# Reshaping a minibinder against a nucleoid-associated protein

The target is the nucleoid-associated protein A3F80_04580 from an unclassified Candidatus Melainabacteria organism, or possibly one domain of it.

Target sequence: MDIQKMLKEAQELQKSLMQAQTELGKVDVKGVSGNGLVEVLMTAHGEVKDLKIKKEAVDPNDVETLEDLILSAFRDASGKALAVSQEKLGKLTGGRGLPPL

Starting minibinder, 77 residues: GFFARVERIVSQDLSDEEKMRRLIALWREAYRAGDEDASQLLLFVVVLANSVGYPFGPEEREELFLGPYLDRLRRRN

Computed backbone of the complex, before any changes:
């Protein structure tokens, strides 16, 4: 491959990835734990937007369970954000790739 | 920085697979060093892979794409 052609294609790929990253910032995913006791709202780009905790999840004598529910909701949200990102960006990076950091 | 090394790799009389392995190794070097050029090197990796039909293996996909994404996500969360 000619290096000048490779550079041009890299610039076009970068433009496409930047546009897709902007679009991912507009897509929300919701992580859930405890059958809805804790919810995390996050963009597919990974930005945390909101945290909702139902009163039924709160026991002052058992803070560790609440901490576990919150972590579980974040992990669920992160997994969904990853899945959306992989689907939207996969074709641009020759398969199931993610954007460069 | 790394542009001259990329040019030397792609211009060599090597198989497409060997060129890919060397380019990935160069990306890995930059990524482990925290070099800002790592993101541009990954673009070159993807461009060459698309050009020659290189099928990334599962470990390569994890290292090149998934790992850096998760690292970035953790820094934001």
């Amino acid at each position: 491959m000619d290096i000048q052609k490779m550079l041009k294609e890299a610039q076009e790929l970068q433009k496409s990835l930047m546009q897709a990253q902007t679009e991912l910032g507009k897509v929300d995913v919701k992580g859930v734990s405890g059958n809805g006791l804790v919810e995390v709202l996050m963009t597919a780009h990974g930005e945390v937007k909101d945290l909702k905790i139902k009163k039924e999840a709160v026991d002052p004598n058992d803070v560790e369970t609440l901490e576990d529910l919150i972590l579980s909701a974040f992990r669920d949200a992160s997994g969904k954000a990853l899945a959306v990102s992989q689907e939207k960006l996969g074709k641009l990076t020759g398969g199931r790739g993610l954007p460069p950091l | 920085g790394f542009f001259a090394r990329v040019e030397r790799i792609v211009s060599q009389d090597l198989s497409d697979e060997e060129k890919m392995r060397r380019l990935i190794a160069l990306w890995r070097e930059a990524y482990r060093a925290g070099d800002e050029d790592a993101s541009q090197l990954l673009l070159f990796v993807v461009v060459l892979a698309n050009s020659v039909g290189y099928p990334f293996g599962p470990e390569e996909r994890e290292e090149l794409f998934l790992g850096p994404y998760l690292d970035r996500l953790r820094r934001r969360n």

All structures and binding outcomes here come from computation, not from experiment.

The starting design lays its third helix against the target's N-terminal helix. Binder Leu43 meets target Leu13 and Gln14, binder Phe44 meets Met6, Leu7 and Ala10, and binder Val47 meets Met1, Met6, Glu9 and Ala10. From the binder's first helix, Phe3, Glu7 and Val10 gather around target Ile3. The target's C-terminal tail, from Gly97 to Leu101, rests against binder Leu42, Phe65 and Arg72.

Each design adds mutations to the baseline, the best design so far, and is compared with it.

## 1. L23P/F56L

L23P/F56L is a much poorer predicted binder, with no dependable binding pose. Binder Leu23, in the second helix, only grazes target Met6 in the baseline, and the loop residue Phe56 has no steady partner. Proline lacks a backbone amide hydrogen and tends to break helices, so damage to the binder's fold is a plausible cause.

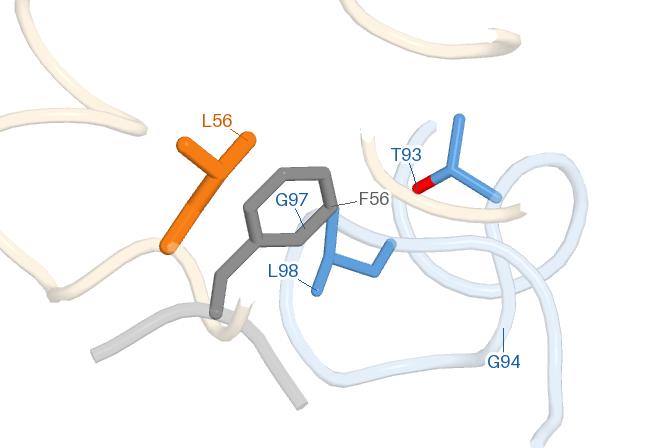
F56L near target Thr93, Gly94, Gly97 and Leu98, with the old side chain in gray, the new one in orange and target residues in blue. Throughout, dashed lines are the polar contacts of just the one model drawn; the text goes by what most predictions agree on, which may be fewer bonds.

## 2. E7Q/N50S

With E7Q/N50S, the design is a far poorer predicted binder and cannot be placed reliably. Binder Glu7 originally lies against target Ile3, while binder Asn50 brushes target Leu92, Thr93 and Gly94. One mutation removes a negative charge and the other shortens a polar side chain. These modest contacts do not explain so large a loss.

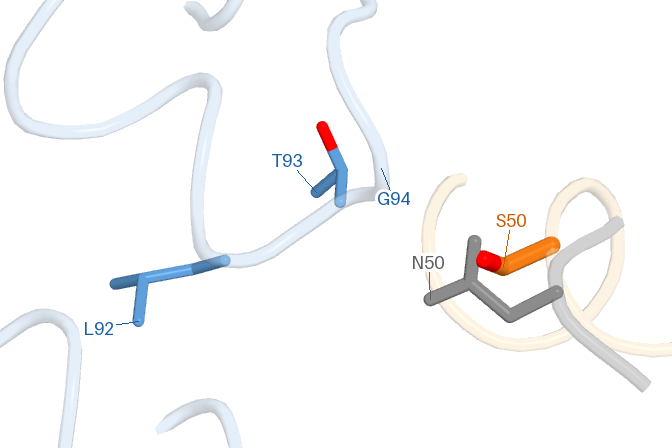
N50S beside target Leu92, Thr93 and Gly94.

## 3. L43I/F56M

L43I/F56M also gives a much poorer predicted binder, with an uncertain pose. Binder Phe56 has no lasting contact to lose, but Leu43 sits against target Leu13 and Gln14. Isoleucine is just as hydrophobic, yet it branches closer to the backbone, so this site may depend on leucine's particular shape.

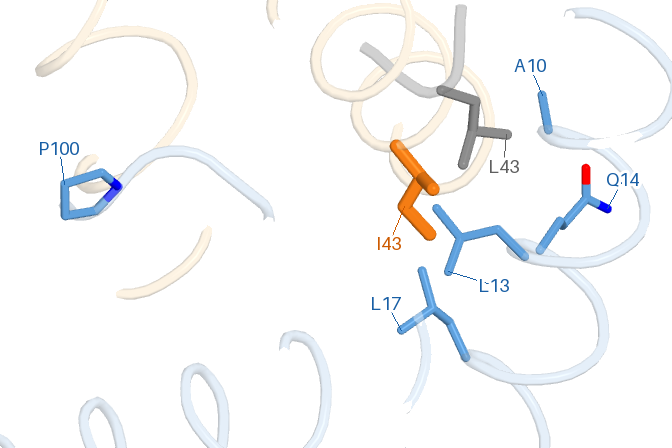
L43I with target Ala10, Leu13, Gln14, Leu17 and Pro100.

## 4. L23N/R75K

The L23N/R75K design is a poorer predicted binder and has no trustworthy pose. Binder Arg75 has no regular target partner, and lysine keeps its charge. Leu23 hardly reaches target Met6, but asparagine, like proline, is less suited to a helix. This leucine may matter mainly for supporting the binder's own structure.

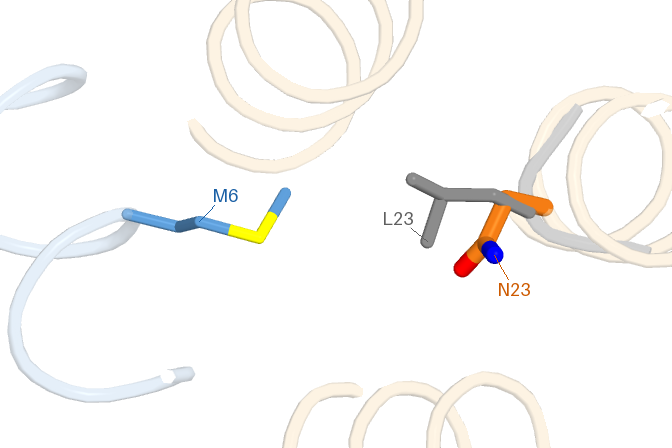
L23N near target Met6.

## 5. V47H/L73Q

V47H/L73Q makes a far poorer predicted binder, without a convincing pose. Binder Leu73 has no steady target contact, whereas Val47 nestles among target Met1, Met6, Glu9 and Ala10. Histidine's larger, polar ring probably fits badly in that tight, mostly nonpolar space. The starting design remains the baseline.

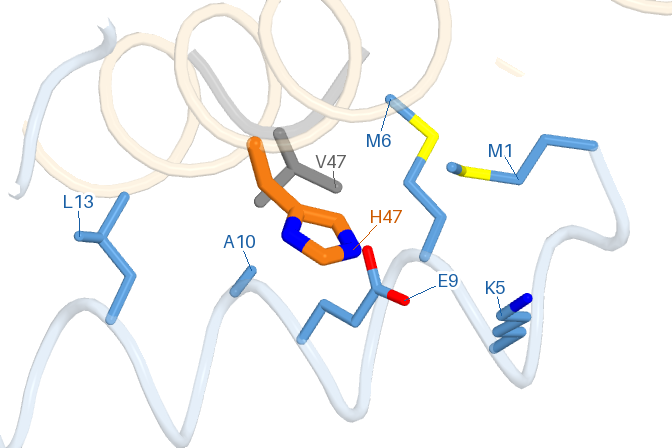
V47H, laid onto the earlier design's pose, with target Met1, Lys5, Met6, Glu9, Ala10 and Leu13.

## 6. L73I/R76L

L73I/R76L is a better predicted binder and becomes the baseline. Neither original residue, both in the binder's fourth helix, engages the target consistently. Now Ile73 rests on target Gly46, and Leu76 lightly touches target His45.

The binder's terminal Asn77 also joins in, hydrogen bonding to the backbone of target Gly46 and Val48 and leaning on Val48. The paired nonpolar replacements seem to seat the binder's end against this target loop, though their separate contributions are unknown.

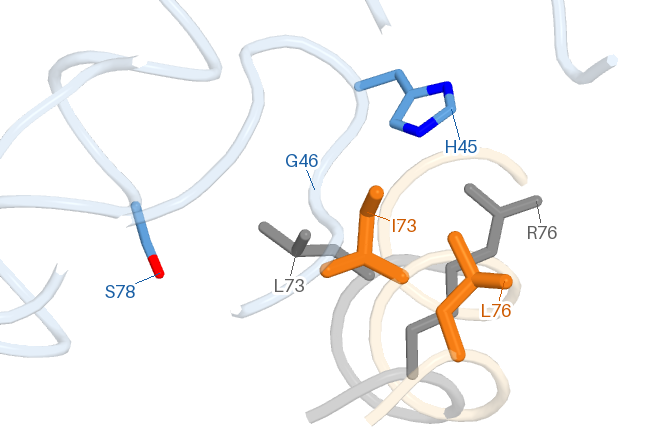
L73I and R76L with target His45, Gly46 and Ser78.

## 7. L48F/A49G/N50D

The triple mutation L48F/A49G/N50D yields a much poorer predicted binder whose placement is unreliable. In the baseline, binder Leu48 skims target Met6, Ala49 skims target Arg96, and Asn50 hydrogen bonds to that arginine. Aspartate could in principle pair with arginine, but it and glycine are both weak helix formers, and phenylalanine adds bulk. Together they may disturb the third helix.

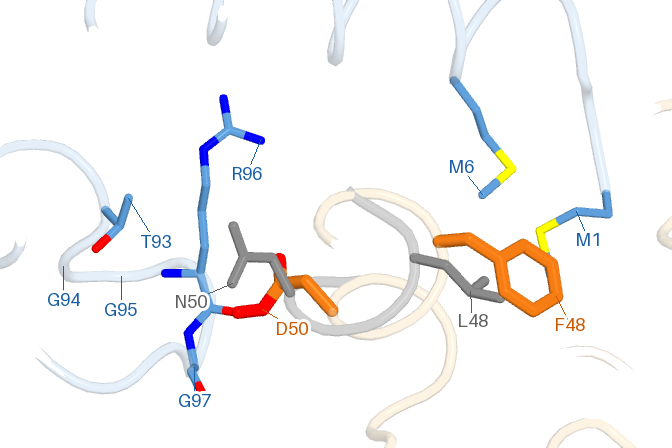
N50D and L48F with target Met1, Met6 and the stretch from Thr93 to Gly97.

## 8. L42S/L66M/P68D

L42S/L66M/P68D is a poorer predicted binder. Binder Leu42 and Pro68 both lie against target Pro100 in the baseline, and neither serine nor aspartate holds that contact. Small polar groups probably make a poor cover for proline's nonpolar ring. Binder Met66 still meets target Leu82, as leucine does, but Ile73 loses target Gly46 and Asn77 loses its hydrogen bonds to the target backbone.

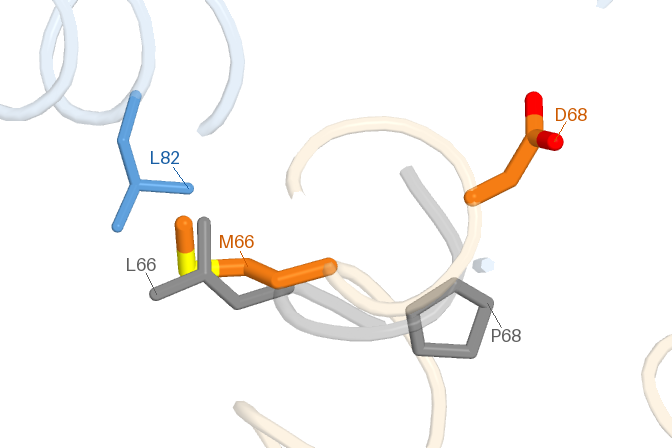
L66M and P68D with target Leu82, the old binder laid onto the new pose.

## 9. L42F/Y69F

L42F/Y69F produces a far poorer predicted binder in a shifted pose. Binder Phe42, like serine before it, fails to keep target Pro100, suggesting that size and shape matter here as well as hydrophobicity.

In the baseline, binder Tyr69 contacts target Leu82, Ser85 and Leu98 and hydrogen bonds to Ser85. Phe69 instead lands on target Val48 and Phe74, while binder Val46, Phe65 and Ile73 lose target Thr93, Leu98 and Gly46, respectively. With the whole binder displaced, the loss cannot be pinned on the missing hydroxyl.

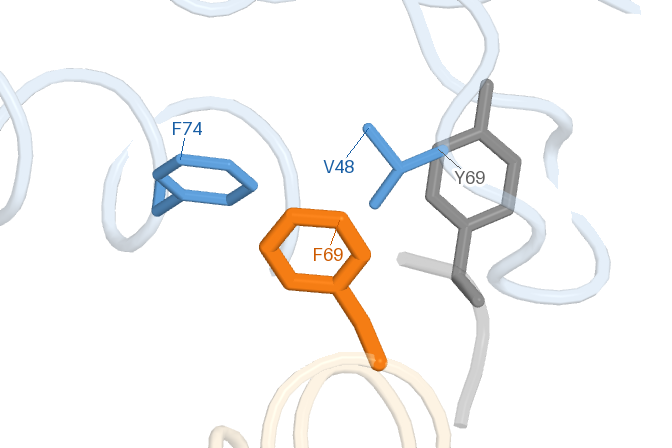
Y69F with target Val48 and Phe74, the old binder laid onto the new pose.

## 10. V47N/N77W

V47N/N77W is a much poorer predicted binder, and no reliable pose emerges. Asparagine puts a polar amide in binder Val47's spot by target Met6 and Ala10, which, as with histidine, is probably a mismatch. Tryptophan also replaces binder Asn77, which hydrogen bonds to the backbone of target Gly46 and Val48 in the baseline. Either mutation could be responsible.

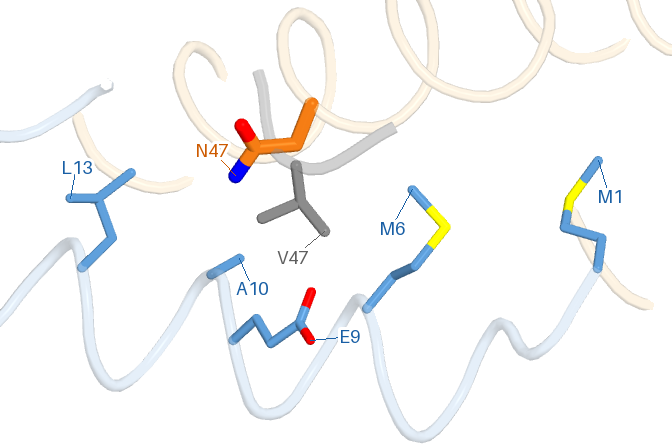
V47N among target Met1, Met6, Glu9, Ala10 and Leu13.

## 11. Q40K/L64M

Q40K/L64M results in a far poorer predicted binder. Binder Lys40 gives up glutamine's faint contact with target Leu7 and Ala10, while Met64 grazes target Pro100 just as leucine does.

The larger changes lie elsewhere. Binder Phe3, Val10 and Phe44 lose target Ile3, Met6 and Ala10, respectively. Binder Val10 and Leu48 pick up target Met1, and Leu48 presses closer to Met6, apparently without compensating. A positive charge may unsettle this nonpolar face of the target's helix.

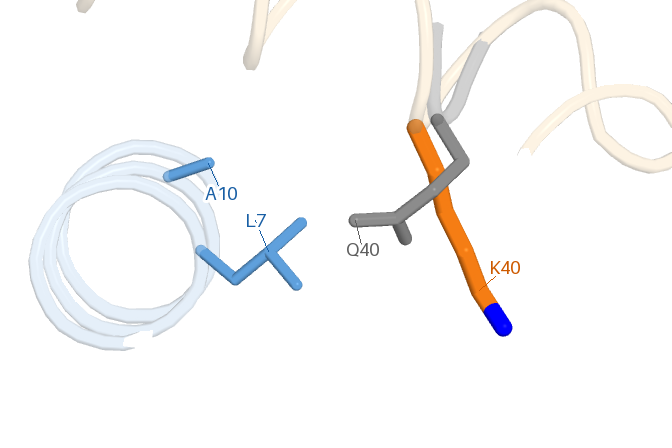
Q40K beside target Leu7 and Ala10.

## 12. N50K/L66I/Y69F

N50K/L66I/Y69F is a better predicted binder and takes over as the baseline, retaining L73I/R76L. Binder Lys50 drops asparagine's hydrogen bond to target Arg96, and Ile66 preserves the contact with target Leu82. Binder Phe69 stays against target Leu82 and Ser85, trades Leu98 for Ala81, and has no hydroxyl to offer Ser85. Nearby, binder Ile73 gains target Phe74 and Ser78.

Closer nonpolar packing along this target helix may outweigh the lost hydrogen bonds. Y69F also appears in design 9, so its companions evidently matter.

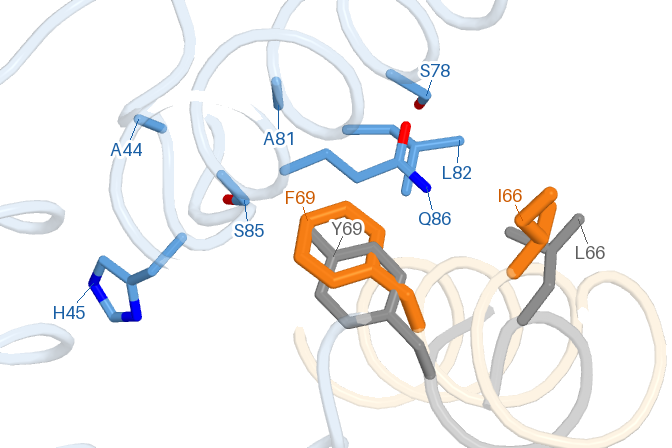
Y69F and L66I with target Ala44, His45, Ser78, Ala81, Leu82, Ser85 and Gln86.

## 13. K50W/S51F

With K50W/S51F, the design is a much poorer predicted binder and lacks a credible pose. Binder Lys50 has no steady partner in the baseline, and the small Ser51 sits against target Met1. Adjacent bulky aromatic rings probably crowd this end of the third helix, where both ends of the target chain come close.

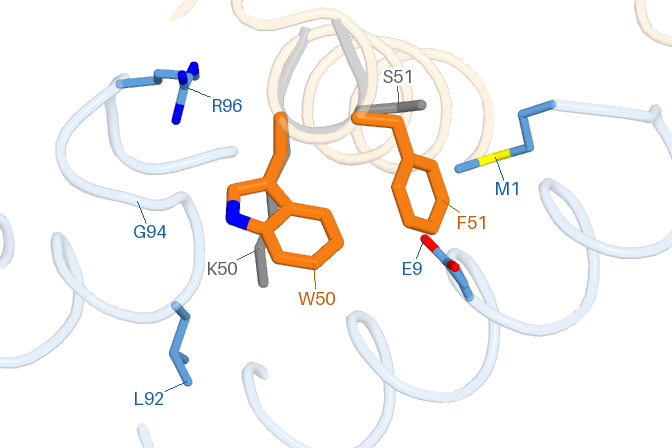
K50W and S51F, laid onto the earlier design's pose, with target Met1, Glu9, Leu92, Gly94 and Arg96.

## 14. L43W/L48I

L43W/L48I is a far poorer predicted binder, again with a doubtful pose. Binder Leu48 has only a glancing contact with target Met6, while tryptophan greatly enlarges the side chain facing target Leu13 and Gln14. Alongside design 3, this suggests a close fit for leucine at binder position 43, although neither design changes it alone.

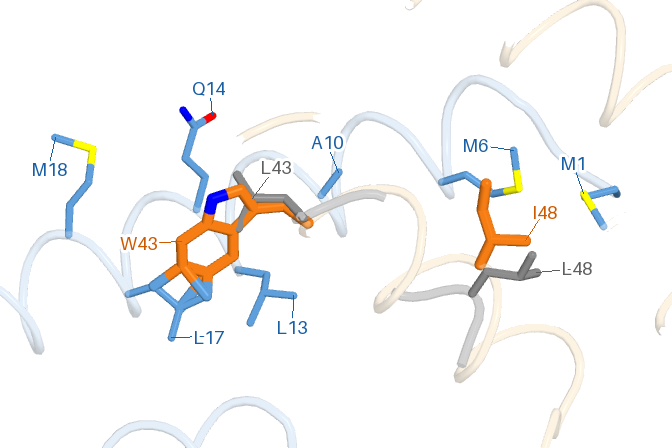
L43W and L48I with target Met1, Met6, Ala10, Leu13, Gln14, Leu17 and Met18.

## 15. F3Y/L64V

F3Y/L64V gives a poorer predicted binder. Binder position 64 has no consistent target contact with either side chain. Binder Phe3, however, lies against target Ile3 and Leu7, whereas tyrosine loses Ile3 and only brushes Leu7. Its hydroxyl is probably unwelcome among these hydrocarbon side chains.

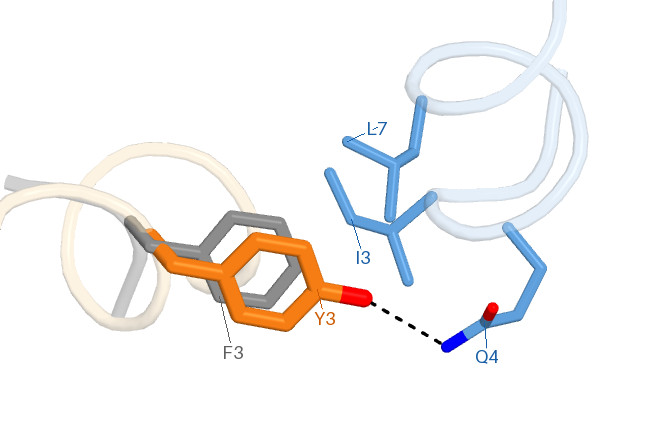
F3Y with target Ile3, Gln4 and Leu7.

## 16. F69I/I73R

The F69I/I73R design is a much poorer predicted binder, and its pose moves. Binder Phe69 spans target Ala81, Leu82 and Ser85, but the smaller isoleucine scarcely reaches Leu82. Binder Ile73 fits among target Met42, Gly46, Phe74 and Ser78, and arginine keeps none of them.

Binder Ile66 also loses target Leu82, while Arg72 and Asn77 lose hydrogen bonds to the backbone of target His45 and Gly46, respectively. Removing a ring and putting charge into a largely nonpolar site likely unseats the fourth helix.

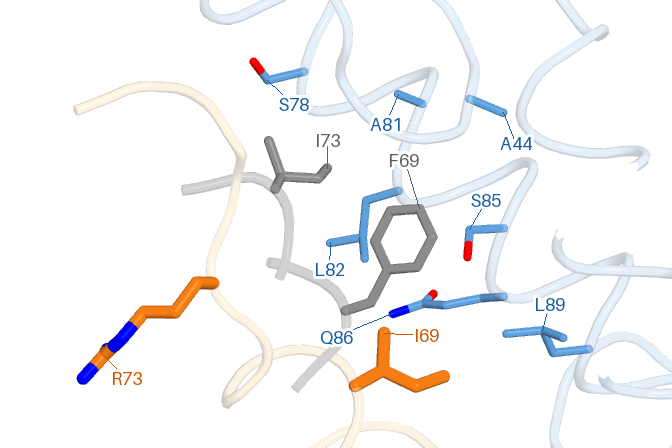
F69I and I73R with target Ala44, Ser78, Ala81, Leu82, Ser85, Gln86 and Leu89.

## 17. E7D/L76M

E7D/L76M is a better predicted binder, and both mutations join the baseline. Binder Asp7 keeps glutamate's charge and its contact with target Ile3. Where binder Leu76 only skims target His45 and Gly46, methionine settles against Gly46 and Glu47. Its longer, flexible side chain may follow the loop's surface more closely, though E7D could also contribute.

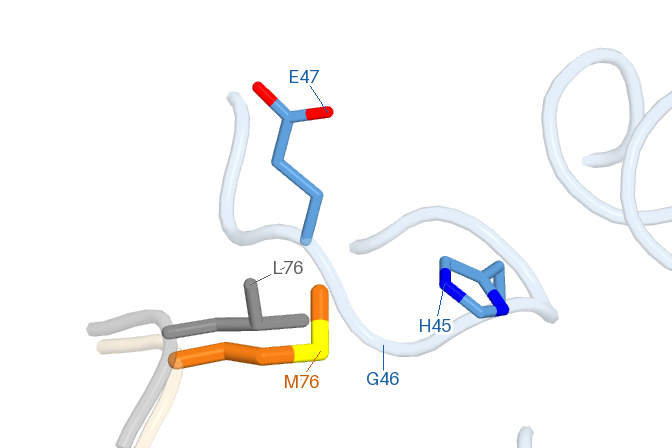
L76M with target His45, Gly46 and Glu47.

## 18. V46L/Y54R/F56S

V46L/Y54R/F56S is a far poorer predicted binder, with an altered pose. Binder Leu46 retains valine's partners, target Leu13 and Thr93. In the binder's loop, Arg54 grazes target Gly94 and Arg96, where tyrosine grazes only Arg96, and Ser56 loses the contact that Phe56 makes with Arg96 in this baseline.

Binder Ile24 and Trp27 now meet the target's tail, but Leu42, Val47 and Ser51 lose target Pro100, Met6 and Met1, respectively. Extra bulk at position 46, or exchanging aromatic rings for polar and positive groups beside an arginine, could drive the shift.

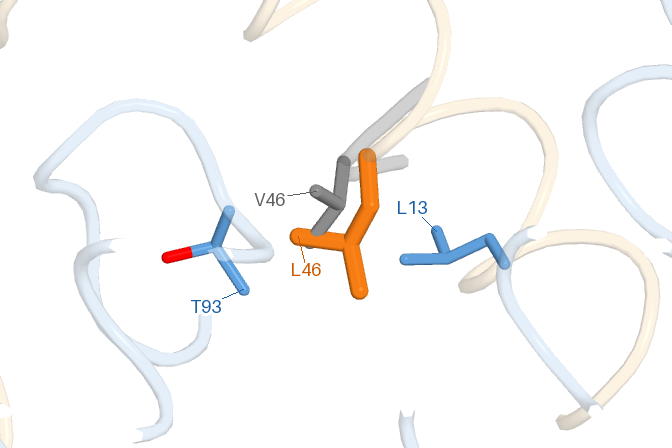
V46L with target Leu13 and Thr93.

## What the predictions favor for this target

Design 17 is the best overall. It carries E7D/N50K/L66I/Y69F/L73I/R76M and is a much better predicted binder than the start, with a confidently modelled interface.

Final sequence: GFFARVDRIVSQDLSDEEKMRRLIALWREAYRAGDEDASQLLLFVVVLAKSVGYPFGPEEREELFIGPFLDRIRRMN

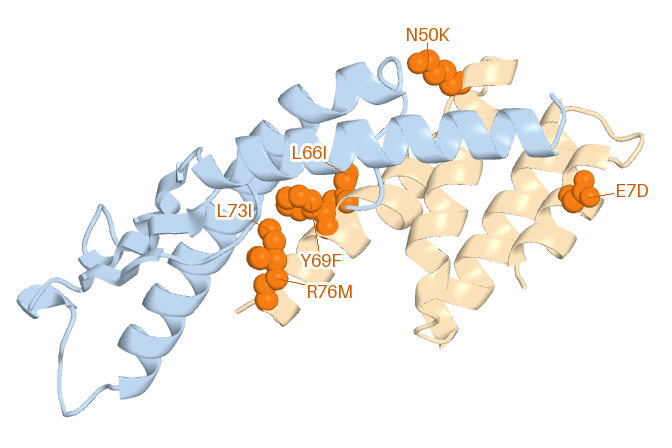
The final complex, with the target in pale blue, the binder in pale orange and side chains that differ from the start as orange spheres.

Along the target's N-terminal helix, the predictions favor closely fitted nonpolar side chains: binder Phe3 and Val10 at target Ile3, Leu43 and Val46 at target Leu13, and Phe44 and Val47 at target Met6 and Ala10. Binder position 47 appears to need a compact hydrophobic residue, and position 51 a small one. The target's tail is held by binder Leu42 at Pro100, Phe65 at Gly97 and Leu98, and Phe56 at Arg96.

The modelled gains center on the binder's fourth helix. Aliphatic Ile66 and aromatic Phe69 cover target Leu82, Ile73 fills the space by target Met42 and Phe74, and Met76 lies along target Gly46 and Glu47. Polar residues suit the exposed backbone of that target loop, where binder Arg72 and Asn77 form hydrogen bonds.

The predictions argue against charged or polar groups in the nonpolar sites, added bulk on the third helix, and helix-weakening residues even where target contact is slight. Because every design combines mutations, these preferences for individual positions remain inferences.